The starting design is an antibody Fv directed against a secretion system C-terminal sorting domain-containing protein from Hymenobacter. Every structure and every effect on binding described here comes from computation, not experiment.

Target sequence: MVYPNPSSGVVHISVTGFEGRKTEMRVLNVIGTVVYRETITELDNRFTRTLDLSRFASGLYYVKIDADNNSVMRKLVIR

Starting heavy and light chains: VH: EVQLVESGGGLVQPGGSLKLSCAASGFTLSDFNVHWVRQASGKGLEWVGRIRVKSDNYATAYAASMRGRLTISRDDSKNTAFLQMNSLKSDDTAMYYCVIMLTVDTMQWGQGTLVTVSS VL: DIVMTQSPLSLSVTPGEPASISCRSSQSLVLADGSTLLEWYLQKPGQSPQPLIYLLSNRFSGVPDRFSGSGSGTDFTLKIIRVEAEDAGTYYCMQYSKDSSTFGQGTRLEIK

Modelled complex:
Amino acid sequence: MVYPNPSSGVVHISVTGFEGRKTEMRVLNVIGTVVYRETITELDNRFTRTLDLSRFASGLYYVKIDADNNSVMRKLVIR
Amino acid sequence: EVQLVESGGGLVQPGGSLKLSCAASGFTLSDFNVHWVRQASGKGLEWVGRIRVKSDNYATAYAASMRGRLTISRDDSKNTAFLQMNSLKSDDTAMYYCVIMLTVDTMQWGQGTLVTVSS
Amino acid sequence: DIVMTQSPLSLSVTPGEPASISCRSSQSLVLADGSTLLEWYLQKPGQSPQPLIYLLSNRFSGVPDRFSGSGSGTDFTLKIIRVEAEDAGTYYCMQYSKDSSTFGQGTRLEIK
Repeated sequence: MVYPNPSSGVVHISVTGFEGRKTEMRVLNVIGTVVYRETITELDNRFTRTLDLSRFASGLYYVKIDADNNSVMRKLVIR
Repeated sequence: EVQLVESGGGLVQPGGSLKLSCAASGFTLSDFNVHWVRQASGKGLEWVGRIRVKSDNYATAYAASMRGRLTISRDDSKNTAFLQMNSLKSDDTAMYYCVIMLTVDTMQWGQGTLVTVSS
Repeated sequence: DIVMTQSPLSLSVTPGEPASISCRSSQSLVLADGSTLLEWYLQKPGQSPQPLIYLLSNRFSGVPDRFSGSGSGTDFTLKIIRVEAEDAGTYYCMQYSKDSSTFGQGTRLEIK
């Protein structure tokens, strides 16, 4: 879950249901540049991050979560 | 290797003008907003201003103390940002840095270029 | 512009002991979602500034966990649990709104 969306710059990313040992979160801009990367080696039942994109370009971003062979992607709009 | 390199500093007389450059290498500057920060010798940090990317209409903002004397611009085809300073005063003597947010939790600073305004 | 005021302006601390630096803003830095647009920086002698904390309490990459930020509305604190010799330098708080950024005047930390 990614909120608020659209956002003025500060976003909250909440992840549940990834019970693998290793999870990677990436936030990418529209041209594929990674603006945030985090590897989570142990995941309790949920994981929350607050990111500040206010000093980046406005527009479309992608939040990608990879755990083992599973992948989830969400669109994020920064206005 | 990601780098920002400022240039164009030097000695100038009061009332003069100077244009600083911030050249990026190892990455595409057009993806990033560019900030200018200065520091007089033995003094604190002072934010000067910034320019946003093209998709944000190159919007600029300036510190109140600097308005009317500065113009921040960029030439994305040259991977370079600029700080034009006019009507320079002795208290504008400082090291000038350009700065970007490379990622959410990392920054890139240049090494700085020294501007000396001496009467 | 928002004025940022630091205290103390100078601090001398024995290695291994805690340090606490305060910063006050002339206006609230809290967004509608409760997030606080405040950063902390360290400038070691002869070096360009290095970022420590963003969004009040989040450490930049590579910053040791002995550094922590906290605060409310207009009053903010940077804490160092156990000061090490490499922590010597000048600490700055900074607010960063869409329209401007403003640094505090700095706090010099010396190691006894």

Residues are numbered sequentially along each chain, not by an antibody scheme. The heavy chain's CDR-H3 lies along the target strand carrying Val35 and Tyr36, while CDR-H1 and CDR-H2 meet the target loop from Arg55 to Ser58. The light chain covers the target's Val10, His12, Thr50 and Asp52, and also reaches its Arg55.

## Variant 1: light 39, 96 and 98

The light chain takes glycine in place of Glu39, phenylalanine in place of Tyr96 and histidine in place of Lys98, a combination predicted to diminish binding sharply. In the starting design, Glu39 forms a salt bridge with target Arg55, and Tyr96 hydrogen-bonds to target Asp52 while lying against both Asp52 and Arg55. Lys98 only brushes the target. The variant cannot be placed reliably, perhaps because glycine lacks the charge and phenylalanine the hydroxyl that those polar contacts need.

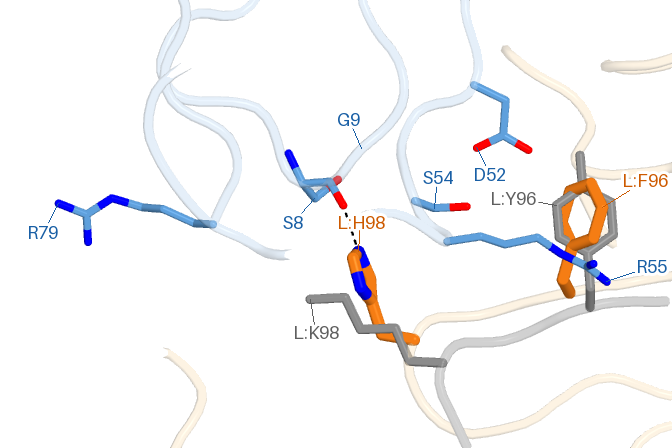
Light Tyr96 to phenylalanine and Lys98 to histidine near target Ser8, Asp52, Arg55 and Arg79, with old side chains gray, new ones orange and target residues blue. The close-ups each come from a single predicted structure, whose polar contacts are dashed; the description keeps to bonds found in a majority of the models.

## Variant 2: light 35, 39 and 96

Glycine in place of light Ser35, lysine in place of light Glu39 and valine in place of light Tyr96 are together predicted to diminish binding greatly. No dependable pose emerges. Ser35 had rested against target Val10, but the likelier trouble is near target Arg55: lysine brings a like charge, and valine is too short and nonpolar to stand in for tyrosine.

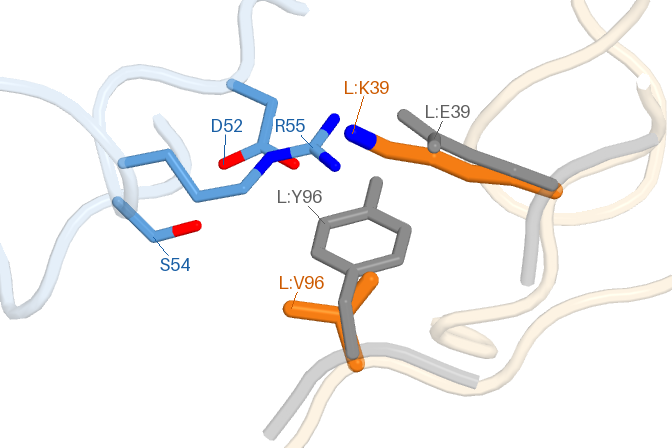
Light Tyr96 to valine and Glu39 to lysine, overlaid on the earlier design's pose beside target Asp52, Ser54 and Arg55.

## Variant 3: heavy 52 and light 96

With threonine in place of heavy Arg52 and glycine in place of light Tyr96, predicted binding is severely diminished. The binding mode is again uncertain. Threonine probably cannot reach the backbone of target Phe56, to which Arg52 was hydrogen-bonded, and glycine removes the tyrosine side chain entirely. Either loss could contribute.

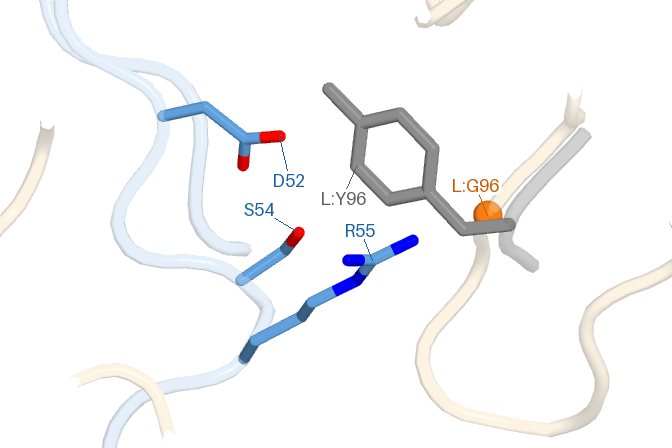
Light Tyr96 to glycine, with target Asp52, Ser54 and Arg55.

## Variant 4: light 37

Arginine in place of light Leu37 is predicted to boost binding, and this becomes the best design so far. The leucine in CDR-L1 only skims target Val10 and Asp52, and the arginine is just as loosely engaged, with Ser8, Gly9, Val10 and Ser54. Elsewhere, heavy Val104 gains contact with target Leu53, while light Asp33 loses its hydrogen bond to target His12. A polar side chain may suit these partly polar surroundings, but the contacts do not clearly explain the gain.

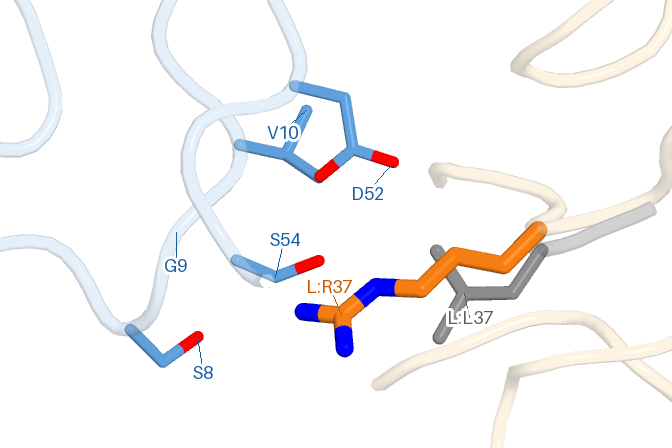
Light Leu37 to arginine, among target Ser8, Gly9, Val10, Asp52 and Ser54.

## Variant 5: heavy 31 and 52

Next, the heavy chain receives glutamine in place of Asp31 and methionine in place of Arg52. The pair is predicted to boost binding and is carried forward alongside light Arg37.

Asp31 hardly reached target Ile31, whereas the longer glutamine lies against it and hydrogen-bonds to target Asn29 and Thr33. Met52 gives up the bond to the target's Phe56 backbone and finds no lasting partner. In the light chain, Arg37 now forms a salt bridge with target Asp52 and Asp33 regains target His12, although some packing against target Val10 and Leu53 goes. Glutamine looks the likelier contributor, but this variant cannot separate the mutations.

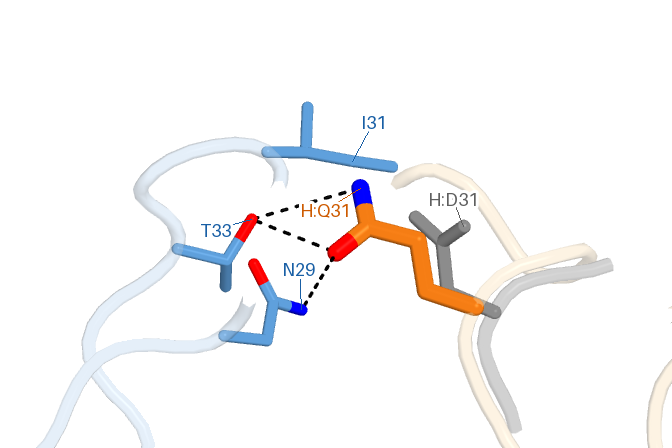
Heavy Asp31 to glutamine, beside target Asn29, Ile31 and Thr33.

## Variant 6: light 55

Lysine in place of light Leu55 is predicted to diminish binding drastically, even as a lone mutation. The leucine in CDR-L2 sits against target Thr50 and Asp52; with lysine, no trustworthy pose is found. A positive charge near an aspartate can look attractive, but this spot seems to need a compact nonpolar side chain, possibly because burying lysine's charge is costly.

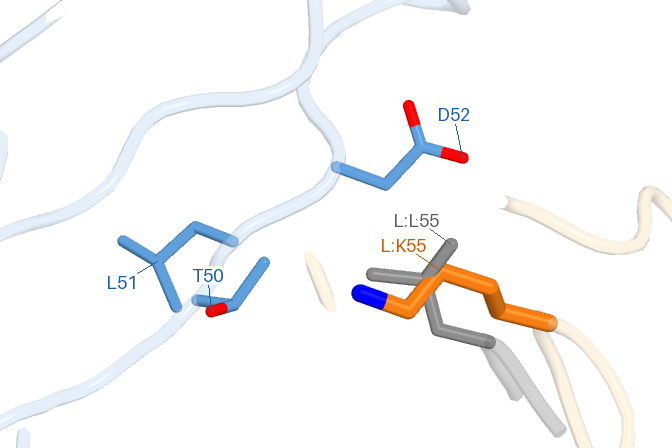
Light Leu55 to lysine, with target Thr50, Leu51 and Asp52.

## Variant 7: heavy 103

Leucine in place of heavy Thr103 leaves predicted binding essentially unchanged and is not kept. Both side chains lean on target Val35. Heavy Asn33 gains a hydrogen bond to the target's Phe56 backbone, while heavy Asp105 loses contact with target Tyr36. The extra hydrophobic bulk apparently fits without adding much.

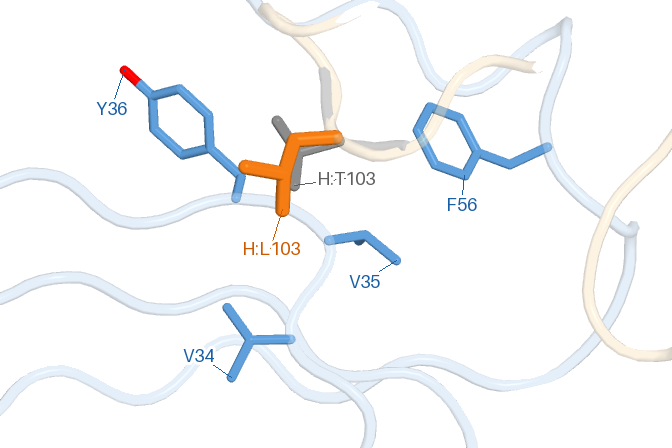
Heavy Thr103 to leucine, near target Val34, Val35, Tyr36 and Phe56.

## Variant 8: heavy 56 and 101, light 96

This variant has asparagine in place of heavy Asp56, tyrosine in place of heavy Met101 and aspartate in place of light Tyr96. It is predicted to diminish binding steeply.

Asn56 preserves the hydrogen bonding to target Ser58 and adds contact with Ala57. Tyr101 hydrogen-bonds to target Arg55, and light Asp96 forms a salt bridge with it. However, position 96 no longer holds target Asp52, and both heavy 101 and heavy Val104 lose their packing on target Phe56. New polar bonds to Arg55 seem not to repay such losses.

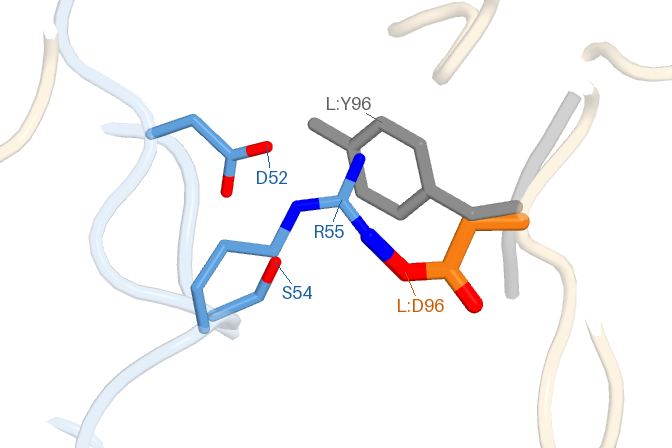
Light Tyr96 to aspartate, facing target Asp52, Ser54 and Arg55.

## Variant 9: heavy 101

Histidine in place of heavy Met101 makes no appreciable difference to predicted binding, so methionine stays. Methionine lies against target Arg55 and Phe56. Histidine keeps the Arg55 contact and adds a hydrogen bond there, but lets go of Phe56. The polar gain and nonpolar loss may roughly cancel.

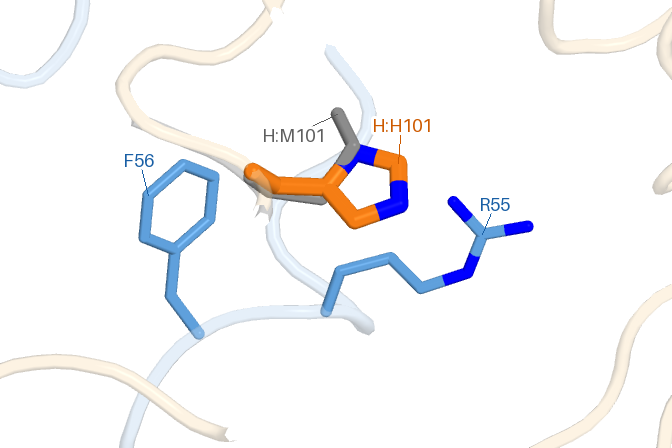
Heavy Met101 to histidine, next to target Arg55 and Phe56.

## Variant 10: heavy 31

Aspartate in place of heavy Gln31 restores the starting residue and is predicted to diminish binding. The hydrogen bonds to target Asn29 and Thr33 vanish, and contact with Ile31 becomes marginal. Because heavy Met52 remains, this variant isolates the benefit of glutamine, which probably owes something to its longer reach. Gln31 is retained.

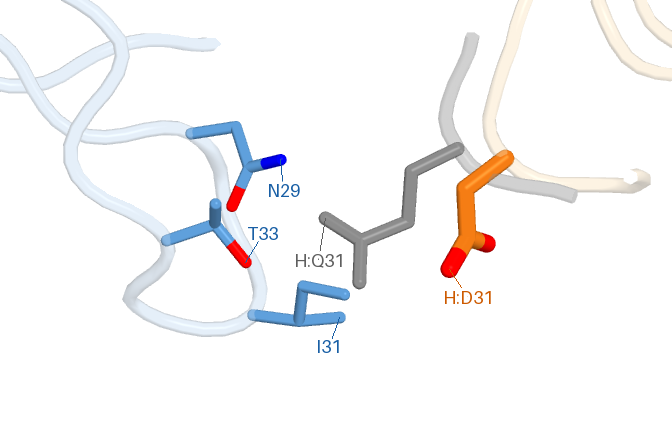
Heavy Gln31 to aspartate, with target Asn29, Ile31 and Thr33.

## Variant 11: heavy 102 and light 96

Predicted binding is greatly diminished by isoleucine in place of heavy Leu102 together with asparagine in place of light Tyr96. Position 102 stays at the fringe of the interface with either residue. Asn96 still touches target Arg55 but no longer engages Asp52, and light Glu39 ends up close to that aspartate. Repulsion between these negative charges may compound the loss of tyrosine's hydrogen bond.

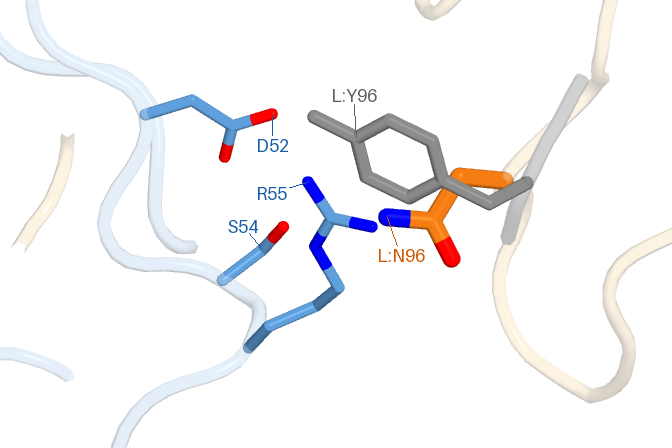
Light Tyr96 to asparagine, near target Asp52, Ser54 and Arg55.

## Variant 12: light 31 and 96

Valine in place of light Leu31, paired with tryptophan in place of light Tyr96, is predicted to diminish binding by a wide margin. Valine drops a faint contact with target Val10. Tryptophan spreads over target Asp52, Ser54 and Arg55, but without the hydrogen bond to Asp52. Light Arg37 loses its bonds to target Asp52 and Ser54, and light Glu39 again approaches Asp52. The larger ring appears to upset this polar network.

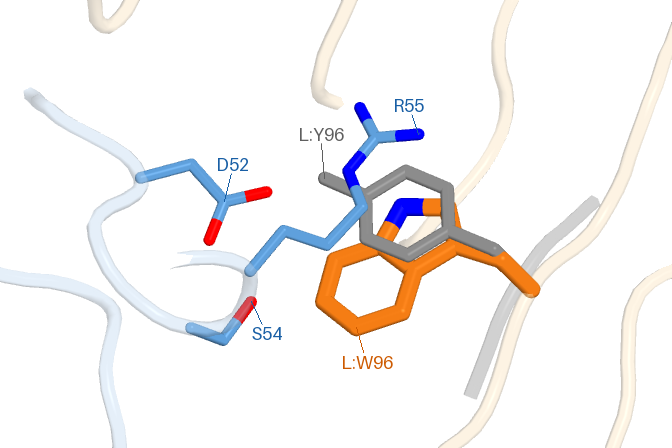
Light Tyr96 to tryptophan, against target Asp52, Ser54 and Arg55.

## Variant 13: heavy 31 and 33, light 32

With glutamate in place of heavy Gln31, histidine in place of heavy Asn33 and serine in place of light Ala32, predicted binding holds steady, and none is adopted. Glutamate preserves the hydrogen bonds to target Asn29 and Thr33, suggesting that length matters more than charge here. His33 trades asparagine's bond to the target's Arg55 backbone for one to the Phe56 backbone, and rests on both residues. Light 32 has no persistent target contact either way.

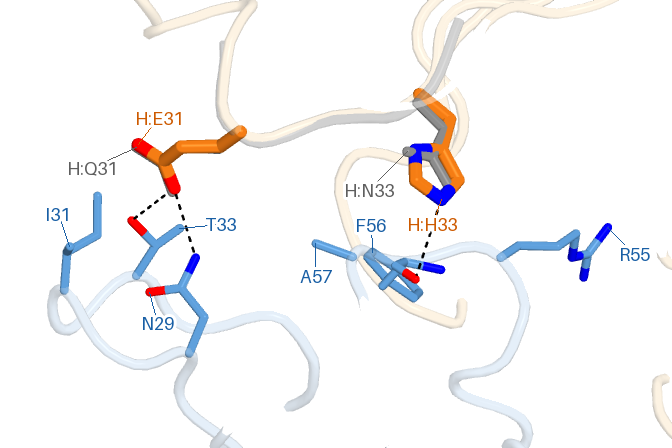
Heavy Gln31 to glutamate and Asn33 to histidine, with target Asn29, Ile31, Thr33, Arg55 and Phe56.

## Variant 14: heavy 32, light 37 and 54

Tyrosine in place of heavy Phe32, phenylalanine in place of light Arg37 and isoleucine in place of light Tyr54 are jointly predicted to diminish binding sharply. Heavy 32 and light 54 only graze the target before and after. Phe37 settles against target Val10 and Ser54, but cannot supply arginine's salt bridge to Asp52 or hydrogen bond to Ser54. That is the most visible loss, though the other mutations may share responsibility.

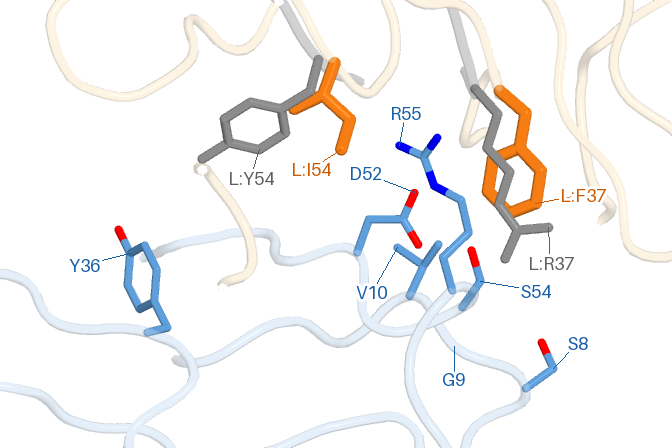
Light Arg37 to phenylalanine and Tyr54 to isoleucine, around target Val10, Tyr36, Asp52, Ser54 and Arg55.

## Variant 15: heavy 56 and 103, light 96

Here phenylalanine in place of heavy Asp56, serine in place of heavy Thr103 and glycine in place of light Tyr96 are predicted to diminish binding severely. The complex has no well-defined arrangement. The original residues engaged target Ser58, Val35 and the Asp52–Arg55 patch respectively, so the mutations may loosen several parts of the interface at once.

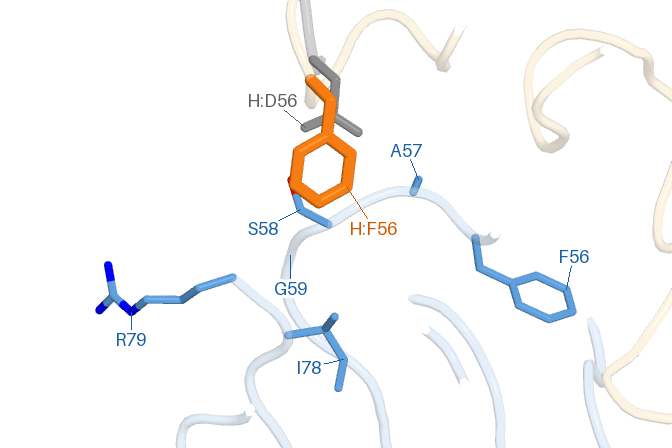
Heavy Asp56 to phenylalanine, superimposed on the earlier design's pose near target Phe56, Ala57, Ser58 and Arg79.

## Variant 16: heavy 103, light 37 and 54

Leucine in place of heavy Thr103, glutamine in place of light Arg37 and arginine in place of light Tyr54 are predicted to boost binding. All are carried into the new best design so far.

Leu103 maintains the contact with target Val35. Gln37 hydrogen-bonds to target Asp52 and Ser54, so a neutral amide can serve the same partners as arginine. Arg54, in the framework, makes only glancing contact with target Tyr36 and Thr50. Leu103 alone made no difference earlier, which points toward the light-chain mutations, but neither is isolated and the contacts leave the gain largely unexplained.

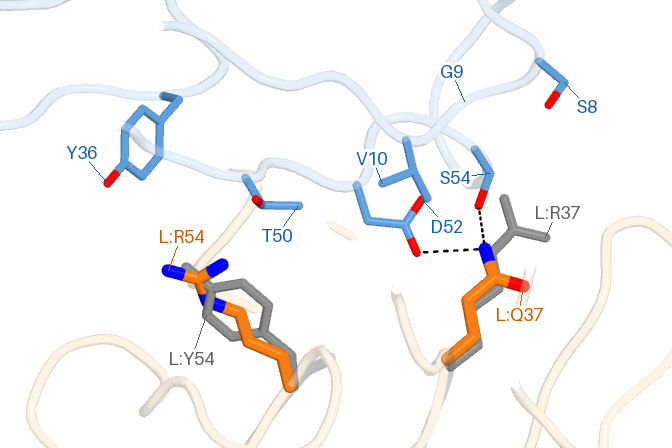
Light Arg37 to glutamine and Tyr54 to arginine, with target Tyr36, Thr50, Asp52 and Ser54.

## Variant 17: heavy 35 and light 31

Phenylalanine in place of heavy His35 and histidine in place of light Leu31 are predicted to diminish binding. Phe35 presses on target Arg55, which histidine scarcely reached, while light His31 loses leucine's slight touch on target Val10. The bond from light Asp33 to target His12 also disappears, but it has come and gone regardless of outcome. Crowding near Arg55 is possible, though the cause remains unclear.

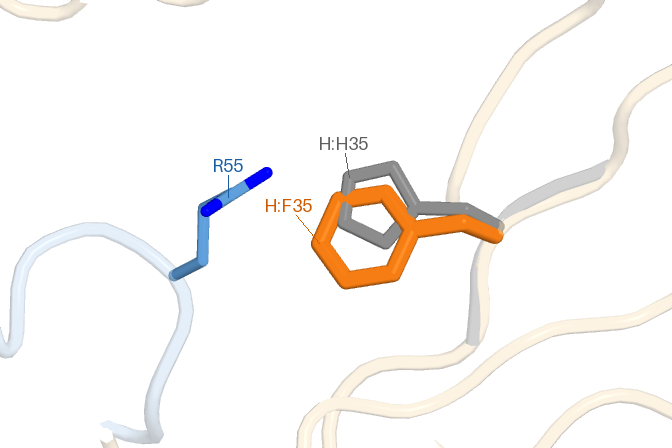
Heavy His35 to phenylalanine, beside target Arg55.

## Variant 18: heavy 56

Tyrosine in place of heavy Asp56 is predicted to diminish binding greatly. Aspartate hydrogen-bonds to both the backbone and the side chain of target Ser58, whereas tyrosine merely lies against Ala57 and Ser58. Heavy Gln31 also loses its packing on target Ile31. With no other mutation present, this suggests that aromatic bulk is a poor substitute for a small hydrogen-bonding group at this loop.

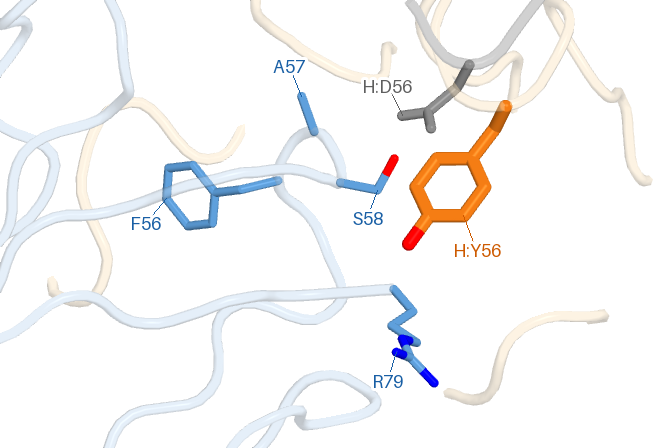
Heavy Asp56 to tyrosine, near target Phe56, Ala57, Ser58 and Arg79.

## The final design and the target's preferences

The best design overall is variant 16, carrying heavy Gln31, Met52 and Leu103 with light Gln37 and Arg54. Its interface is modelled with confidence, and it is predicted to bind far better than the starting design.

Final heavy and light chains: VH: EVQLVESGGGLVQPGGSLKLSCAASGFTLSQFNVHWVRQASGKGLEWVGRIMVKSDNYATAYAASMRGRLTISRDDSKNTAFLQMNSLKSDDTAMYYCVIMLLVDTMQWGQGTLVTVSS VL: DIVMTQSPLSLSVTPGEPASISCRSSQSLVLADGSTQLEWYLQKPGQSPQPLIRLLSNRFSGVPDRFSGSGSGTDFTLKIIRVEAEDAGTYYCMQYSKDSSTFGQGTRLEIK

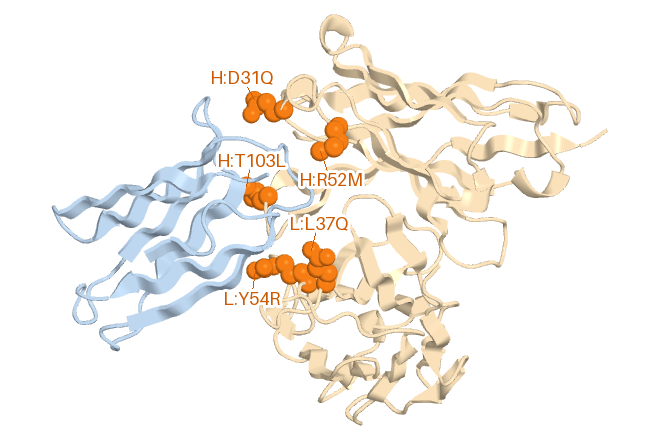
The whole final complex, with the target pale blue, the binder pale orange and side chains that differ from the start as orange spheres.

The predictions favor a polar network around target Asp52, Ser54 and Arg55: tyrosine at light 96, glutamate at light 39 and a hydrogen-bond donor such as glutamine or arginine at light 37. Every variant replacing Tyr96 fares far worse, although each also carries other mutations. Beside this network, leucine at light 55 covers target Thr50 and Asp52.

In the heavy chain, the predictions favor glutamine at 31, or apparently glutamate, to reach target Asn29 and Thr33, and aspartate at 56 to hold target Ser58. Val104, never varied, bonds backbone to backbone with target Val35 and nestles against Tyr36, Leu51 and Phe56. There is more latitude at heavy 101, which accepts methionine or histidine, and heavy 103, which accepts threonine or leucine.

The changes to avoid, according to the predictions, are lysine at light 55, an aromatic ring at heavy 56, the shorter aspartate at heavy 31, and combinations that take hydrogen-bonding partners away from target Asp52.